Mutation trials on a nanobody against SdhE

The target was the FAD assembly factor SdhE from Gammaproteobacteria.

Target sequence: MTDSTPASERQRLAWQCRRGLLELDHLFSRFLELGYDDLDAAGRVAFQRLLGEQDQVLNDWFMMGVEAPDTEIAALVERILAVVSVQRD

Starting nanobody, numbered sequentially rather than by an antibody scheme: QVQLVESGGGLVQPGGSLRLSCAASGFTIRYYLMIWVRQAPGKGPEWIAYILDNKPEIRDDSTKGRFTISRDNAKNTLYLQMTSLKPEDTALYYCARVRGLNSPFRYRGPGTQVTVSS

The predicted pose of the binder on its target:
């Protein structure tokens, strides 16, 4: 009974983080490494919802400063940016 | 509806201490990168310190060892403890929520004046 292990979940998330957009790929993979584990269960569900958005929408939110209409997603976008920013080196 | 309101400033003699507060409403500060910034007349803003996930960092070398950033998540309030104050610390002090280090301020408060008078 090994199909729902944390390593398996992490592997699926890592695959979903690869969008083919260099800046988004870097941002999401860094957050998965640095901040995902600090999310509570609701936050981890919100991150998976976020990864389900179209790349153009994600680019608007992360790169162009457009605020997401869902407040939980908007807070998560800001948290992802902040976590990656403080851990650059 | 996001608001940040600073308090605790005032006139103090060199060597004195002050504790600044920044009360936040409309969001939970626990989840955001929060900073303290000061601006003296005729000068640009100077980033002093930041905190994320209760991990404080003093960014300005001239205030290391004298200033401490902290927060109380239950009160949704950010603090800056200042000691050994010098006339050079005279400035408007404000808190801000930012998207990342060196980014434009997302939200800021109106500030509280600190004047260190010899």
């Amino acid at each position: 009974m090994t199909d729902s292990t944390p390593a398996s979940e992490r592997q699926r998330l890592a695959w979903q983080c690869r969008r083919g957009l260099l800046e988004l790929d870097h941002l999401f993979s860094r957050f998965l490494e640095l901040g995902y584990d600090d999310l509570d269960a609701a936050g981890r569900v919100a991150f998976q919802r976020l990864l389900g958005e179209q790349d153009q929408v994600l680019n608007d939110w992360f790169m162009m400063g457009v605020e997401a209409p869902d407040t939980e997603i908007a807070a998560l976008v800001e948290r992802i940016l902040a976590v990656v920013s403080v851990q650059r080196d | 509806q996001v608001q940040l309101v600073e308090s605790g400033g005032g006139l103090v003699q060199p060597g004195g201490s002050l504790r600044l507060s920044c009360a936040a409403s409309g969001f939970t500060i626990r989840y955001y990168l929060m900073i303290w910034v000061r601006q003296a007349p005729g000068k640009g803003p100077e980033w002093i310190a930041y905190i994320l996930d209760n991990k404080p960092e003093i960014r300005d070398d001239s205030t290391k060892g004298r200033f401490t950033i902290s927060r109380d998540n239950a009160k949704n309030t950010l603090y800056l403890q200042m000691t050994s104050l010098k006339p050079e610390d005279t400035a408007l002090y404000y808190c801000a929520r930012v998207r990342g280090l060196n980014s434009p301020f997302r939200y800021r408060g109106p500030g509280t004046q600190v004047t260190v008078s010899s």

All structures and outcomes here were predicted, not measured, and real binding may differ.

The first trial combined Y32L, L33F and R99H, and the variant was inferior by the score to the starting design, which remained the template. In the nanobody's CDR1, Tyr32 had rested against target Ala75 and Glu78, and Leu33 against target Ala82 and Val86. Arg99 in CDR3 had formed a salt bridge with target Glu78, lain along Leu81 and hydrogen-bonded to the backbone of Trp61 and Ala82. The variant could not be placed reliably on SdhE. Histidine, shorter than arginine and mostly uncharged, may have been unable to sustain that network, but the effects of the three mutations could not be separated.

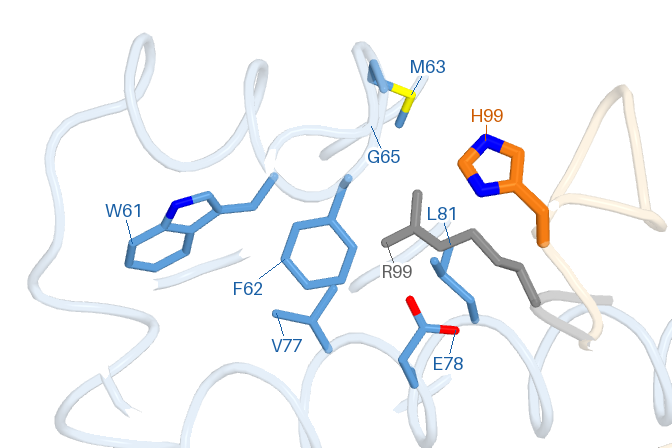
R99H is shown with the old side chain in gray, the new one in orange and target residues, including Trp61, Glu78 and Leu81, in blue. The close-ups each come from a single predicted structure, whose polar contacts are dashed; the text goes by what most predictions agree on, which may be fewer bonds.

D53G, in CDR2, was inferior by the score and was not kept. Nanobody Asp53 had paired its negative charge with Arg79 on the target helix, and with glycine there the predicted complex became uncertain. Losing the salt bridge was a likely cause, although glycine may also have loosened the loop.

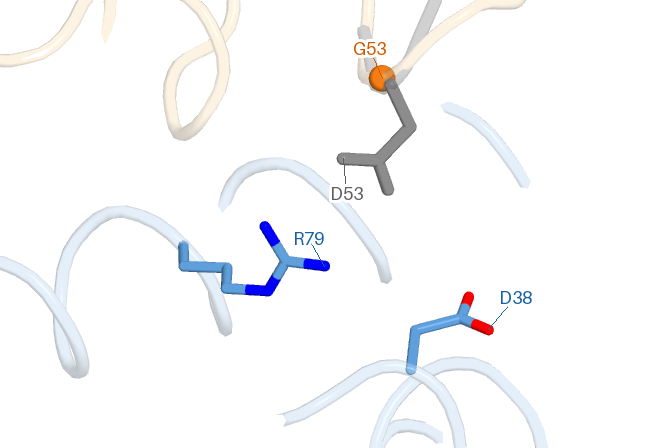
The D53G variant is laid onto the template's pose, with target Asp38 and Arg79.

The CDR3 mutation G100Q proved superior by the score and entered the template. Gly100 had only grazed target Ser85, whereas glutamine packed against both Ser85 and Leu81 and hydrogen-bonded to the Leu81 backbone. Elsewhere on the nanobody, Arg99 gained a hydrogen bond to the backbone of target Phe62, Leu101 settled against target Ser85, and Arg106 lost its salt bridge to target Glu67. Glutamine probably helped by filling space beside the helix while offering an amide to its polar backbone.

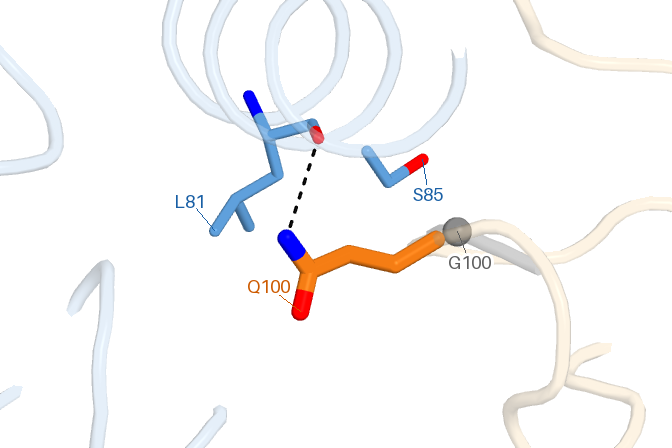
G100Q is shown with target Leu81 and Ser85.

With L52I in CDR2, the design was inferior by the score, so leucine stayed. It had covered a hydrophobic patch formed by target Ala82, Val83 and Val86, and the isoleucine variant had no dependable placement. The two side chains are alike in size and hydrophobicity, which suggested that shape mattered here: isoleucine branches closer to the backbone.

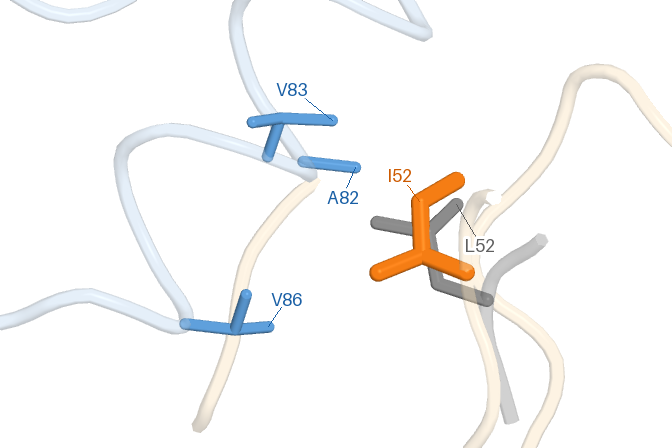
L52I is shown with target Ala82, Val83 and Val86.

Next came L101H in CDR3, which was far inferior by the score and was discarded. Leu101 had hydrogen-bonded through its backbone to target Ser85 and leaned on Ser85 and Val86. No convincing complex emerged with histidine. Because histidine has the same backbone groups, the likelier problem was a polar ring replacing an aliphatic side chain next to the target's valine.

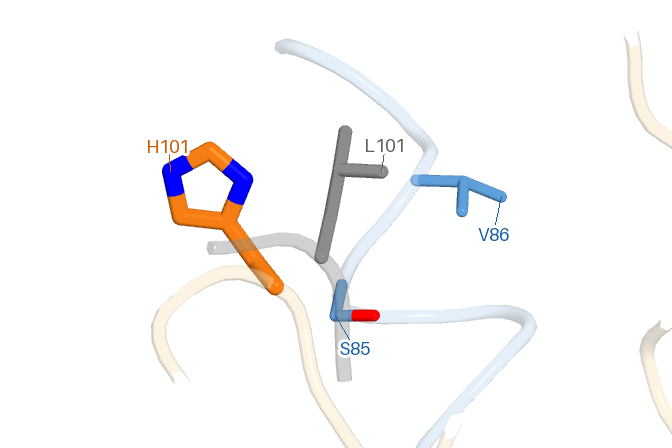
L101H is shown with target Ser85 and Val86.

Y50R and D53Y, made together in CDR2, were far inferior by the score, and neither was retained. Nanobody Tyr50 had touched target Val86, and nanobody Asp53 had bridged to target Arg79. The variant's position was too uncertain to assign new contacts. Either a positive charge beside the hydrophobic valine or the removal of the acidic partner of Arg79 could have contributed, the latter in keeping with D53G.

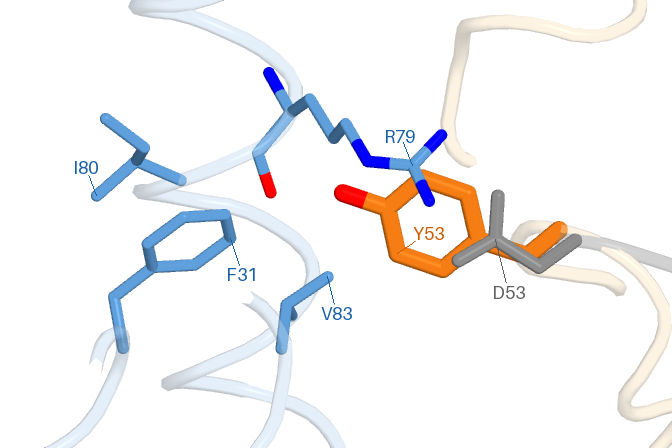
D53Y is shown with the variant laid onto the template's pose, near target Phe31, Arg79, Ile80 and Val83.

Pairing Y32A with Q100S gave a design far inferior by the score and left the template unchanged. Both mutations shortened interface side chains. Alanine removed the CDR1 ring that had lain on target Ala75 and Glu78, while serine in CDR3 probably lacked the reach that had brought glutamine to target Leu81 and Ser85. The prediction did not settle on a binding arrangement, and each mutation's share remained unknown.

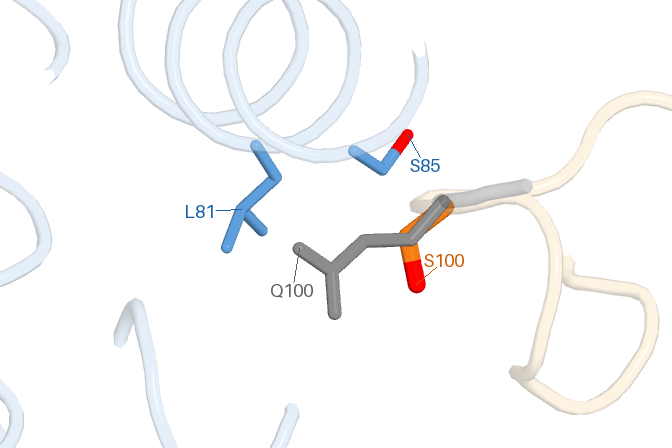
Q100S is shown with target Leu81 and Ser85.

The combination of T28N, Y31L and N102D was superior by the score and became the template. In CDR1, Tyr31 had only brushed target Arg79, whereas Leu31 packed against target Ala75, a small nonpolar partner suited to leucine. Nanobody position 28 had no consistent contact before or after, and Asp102 in CDR3 just reached target Ser85, which asparagine had not steadily touched. The wider interface shifted too. Nanobody Arg97 gained a salt bridge with target Glu78, nanobody Val98 met target Ala82, and nanobody Leu52 left its hydrophobic patch for target Arg79. No single mutation could be credited.

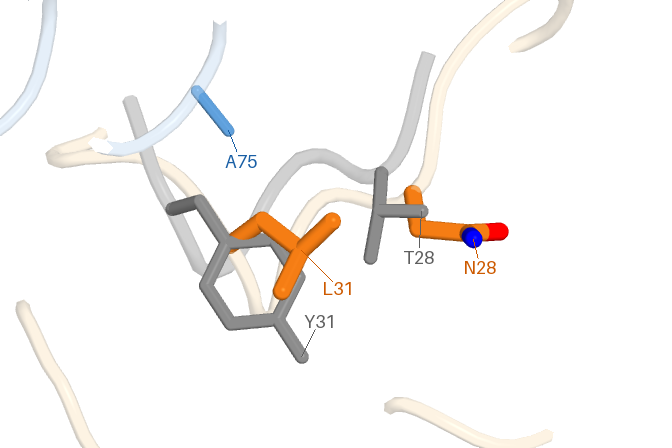
Y31L and T28N are shown with target Ala75.

L31V was far inferior by the score, and Leu31 was retained. Leucine had reached target Ala75 from CDR1, but with valine the nanobody could not be positioned with confidence. Valine may have been too short, or its branching near the backbone may have disturbed the loop.

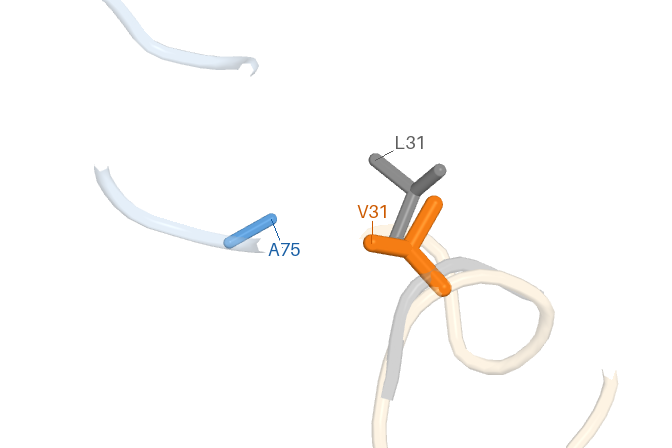
The L31V variant is laid onto the template's pose, with target Ala75.

The charge reversal E57K in CDR2 came out superior by the score and was carried forward. Neither glutamate nor lysine held a steady contact with SdhE, and the only change elsewhere was that nanobody Gln100 stopped packing against target Leu81. The contacts did not explain the gain, though a longer-range effect of charge was possible.

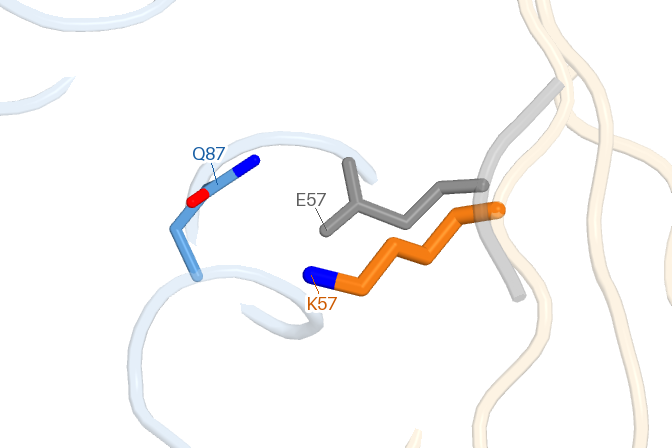
E57K is shown with target Gln87.

At the neighboring position, P56T was far inferior by the score and was set aside. Neither proline nor threonine consistently touched the target. However, nanobody Arg97 lost its salt bridge to target Glu78, and nanobody Val98 came away from target Ala82. The nanobody's Leu52 moved from target Arg79 to Ala82 and Val83, and its Gln100 gained packing with target Ser85. The effect appeared indirect, perhaps arising from a change in the shape of CDR2.

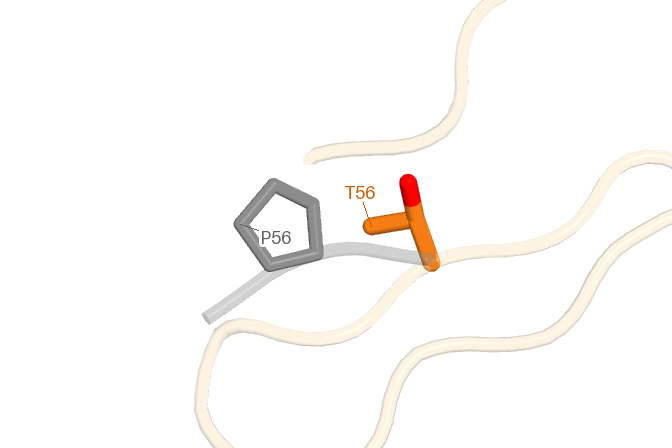
P56T is shown with no target residue close enough to be drawn.

N54S, also in CDR2, left the design far inferior by the score, so the template kept asparagine. This position made no lasting target contact with either side chain. Again the nanobody's Arg97 and Val98 lost their respective contacts with target Glu78 and Ala82, and its Leu52 traded target Arg79 for Ala82 and Val83. Nanobody Gln100 regained its packing with target Leu81. Asparagine may have supported the loop's conformation, but no direct contact accounted for so large a drop.

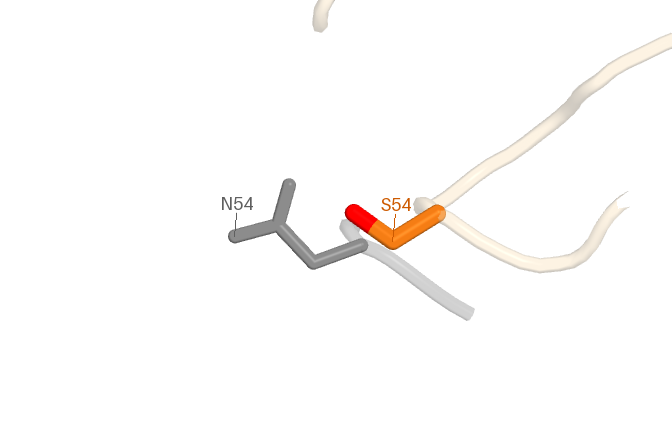
N54S is shown with no target residue near enough to appear.

P56T was then combined with F105P in CDR3, and the pair was superior by the score and joined the template. Neither position steadily touched SdhE before or after. Nanobody Tyr50 gained packing and a hydrogen bond with Asp89, the target's last residue, and nanobody Leu52 shifted from target Arg79 to Ala82. Nanobody Leu31 lost its contact with target Ala75, and a salt bridge between nanobody Lys55 and target Asp38 disappeared. Since P56T alone had been far inferior on the same template, F105P made the difference when Thr56 was present, possibly by constraining CDR3 and altering how the nanobody sat. F105P was not tried alone, so whether threonine helped was unresolved.

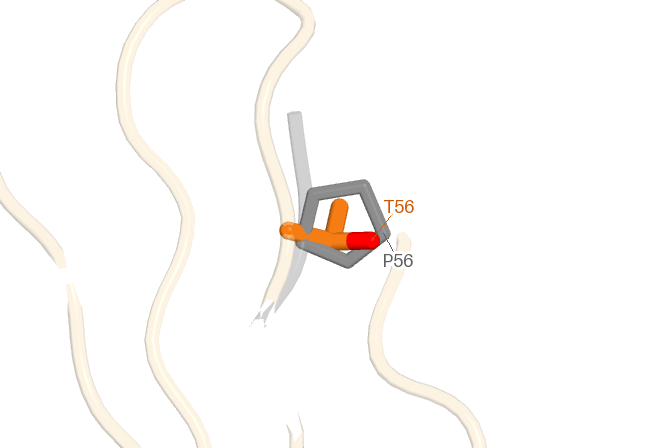
P56T is shown with the old binder laid onto the new pose and no target residue close enough to be drawn.

The reversion K57E was far inferior by the score, and lysine stayed. In this template, nanobody Lys57 lay against target Asp89, forming a salt bridge and a hydrogen bond to its backbone. Glutamate made no stable contact, and the nanobody's Tyr50 and Arg59 also lost their hold on Asp89. Repulsion between like charges, added to the loss of lysine's own bonds, plausibly broke up the whole cluster.

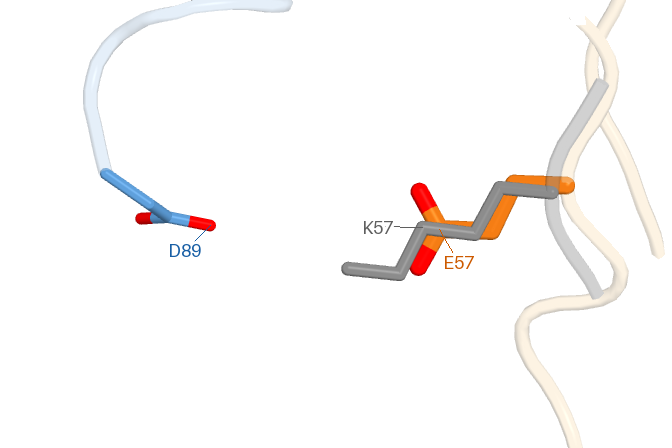
K57E is shown with target Asp89.

Y50S in CDR2 also proved far inferior by the score and was dropped. Tyrosine had spanned target Val86 and Asp89 and hydrogen-bonded to the latter, whereas serine held neither. The nanobody's Lys57 and Arg59 lost their salt bridges to Asp89, and its Leu101 no longer packed there. New hydrogen bonds from nanobody Lys57 and Gln100 to the target backbone, at Val86 and Leu81 respectively, did not compensate. A hydroxyl alone seemed insufficient without the ring that provided reach and packing surface.

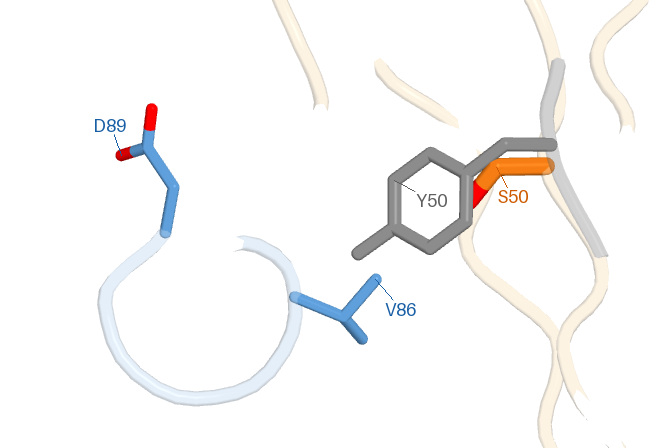
Y50S is shown with target Val86 and Asp89.

With K57H, the design was inferior by the score, and the template stood. Histidine kept none of lysine's contacts with target Asp89, and nanobody Tyr50 and Arg59 again let go of that residue. The penalty was smaller than with glutamate, consistent with a site that preferred a positive side chain to a mostly neutral one and tolerated a negative one least.

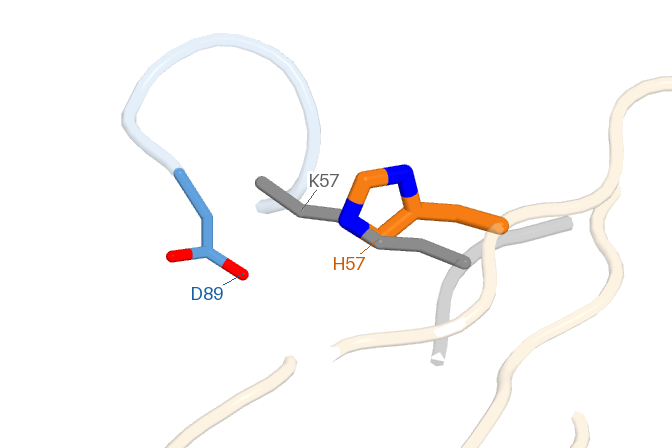
K57H is shown with target Asp89.

The best design overall carried T28N, Y31L, P56T, E57K, G100Q, N102D and F105P. It was far superior by the score to the starting nanobody, and its interface was predicted with moderate confidence.

Final sequence: QVQLVESGGGLVQPGGSLRLSCAASGFNIRLYLMIWVRQAPGKGPEWIAYILDNKTKIRDDSTKGRFTISRDNAKNTLYLQMTSLKPEDTALYYCARVRQLDSPPRYRGPGTQVTVSS

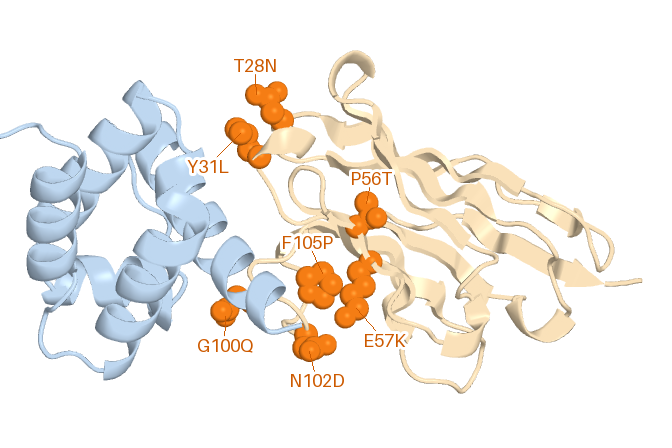
The whole final complex is shown with the target in pale blue, the binder in pale orange and the side chains that differ from the start as orange spheres.

Taken together, the predictions favored a binder that covered the target's helical face from Ala75 to Val86 with well-fitted side chains and matched the charges along it. On the nanobody, Tyr32 lay over target Ala75 and Glu78, while leucines at 33, 52 and 101 gathered around target Val86. Glutamine was preferred to glycine at nanobody position 100, beside target Leu81 and Ser85. Acidic Asp53 met target Arg79, and long, basic Arg99 met target Glu78, although Arg99, like Tyr32 and Leu33, was never mutated alone. The target's terminal Asp89 was best served by the nanobody's aromatic Tyr50 together with its positive Lys57 and Arg59.

The predictions disfavored removing the nanobody's acid at 53, shrinking its Tyr50, placing histidine at 101, or replacing its Lys57 with histidine or glutamate. Even the conservative mutations L52I, L31V and N54S were costly on the templates where they were tried. Loop positions without steady target contact also mattered, and nanobody positions 56 and 105 were best judged together, since Thr56 was favored only alongside Pro105.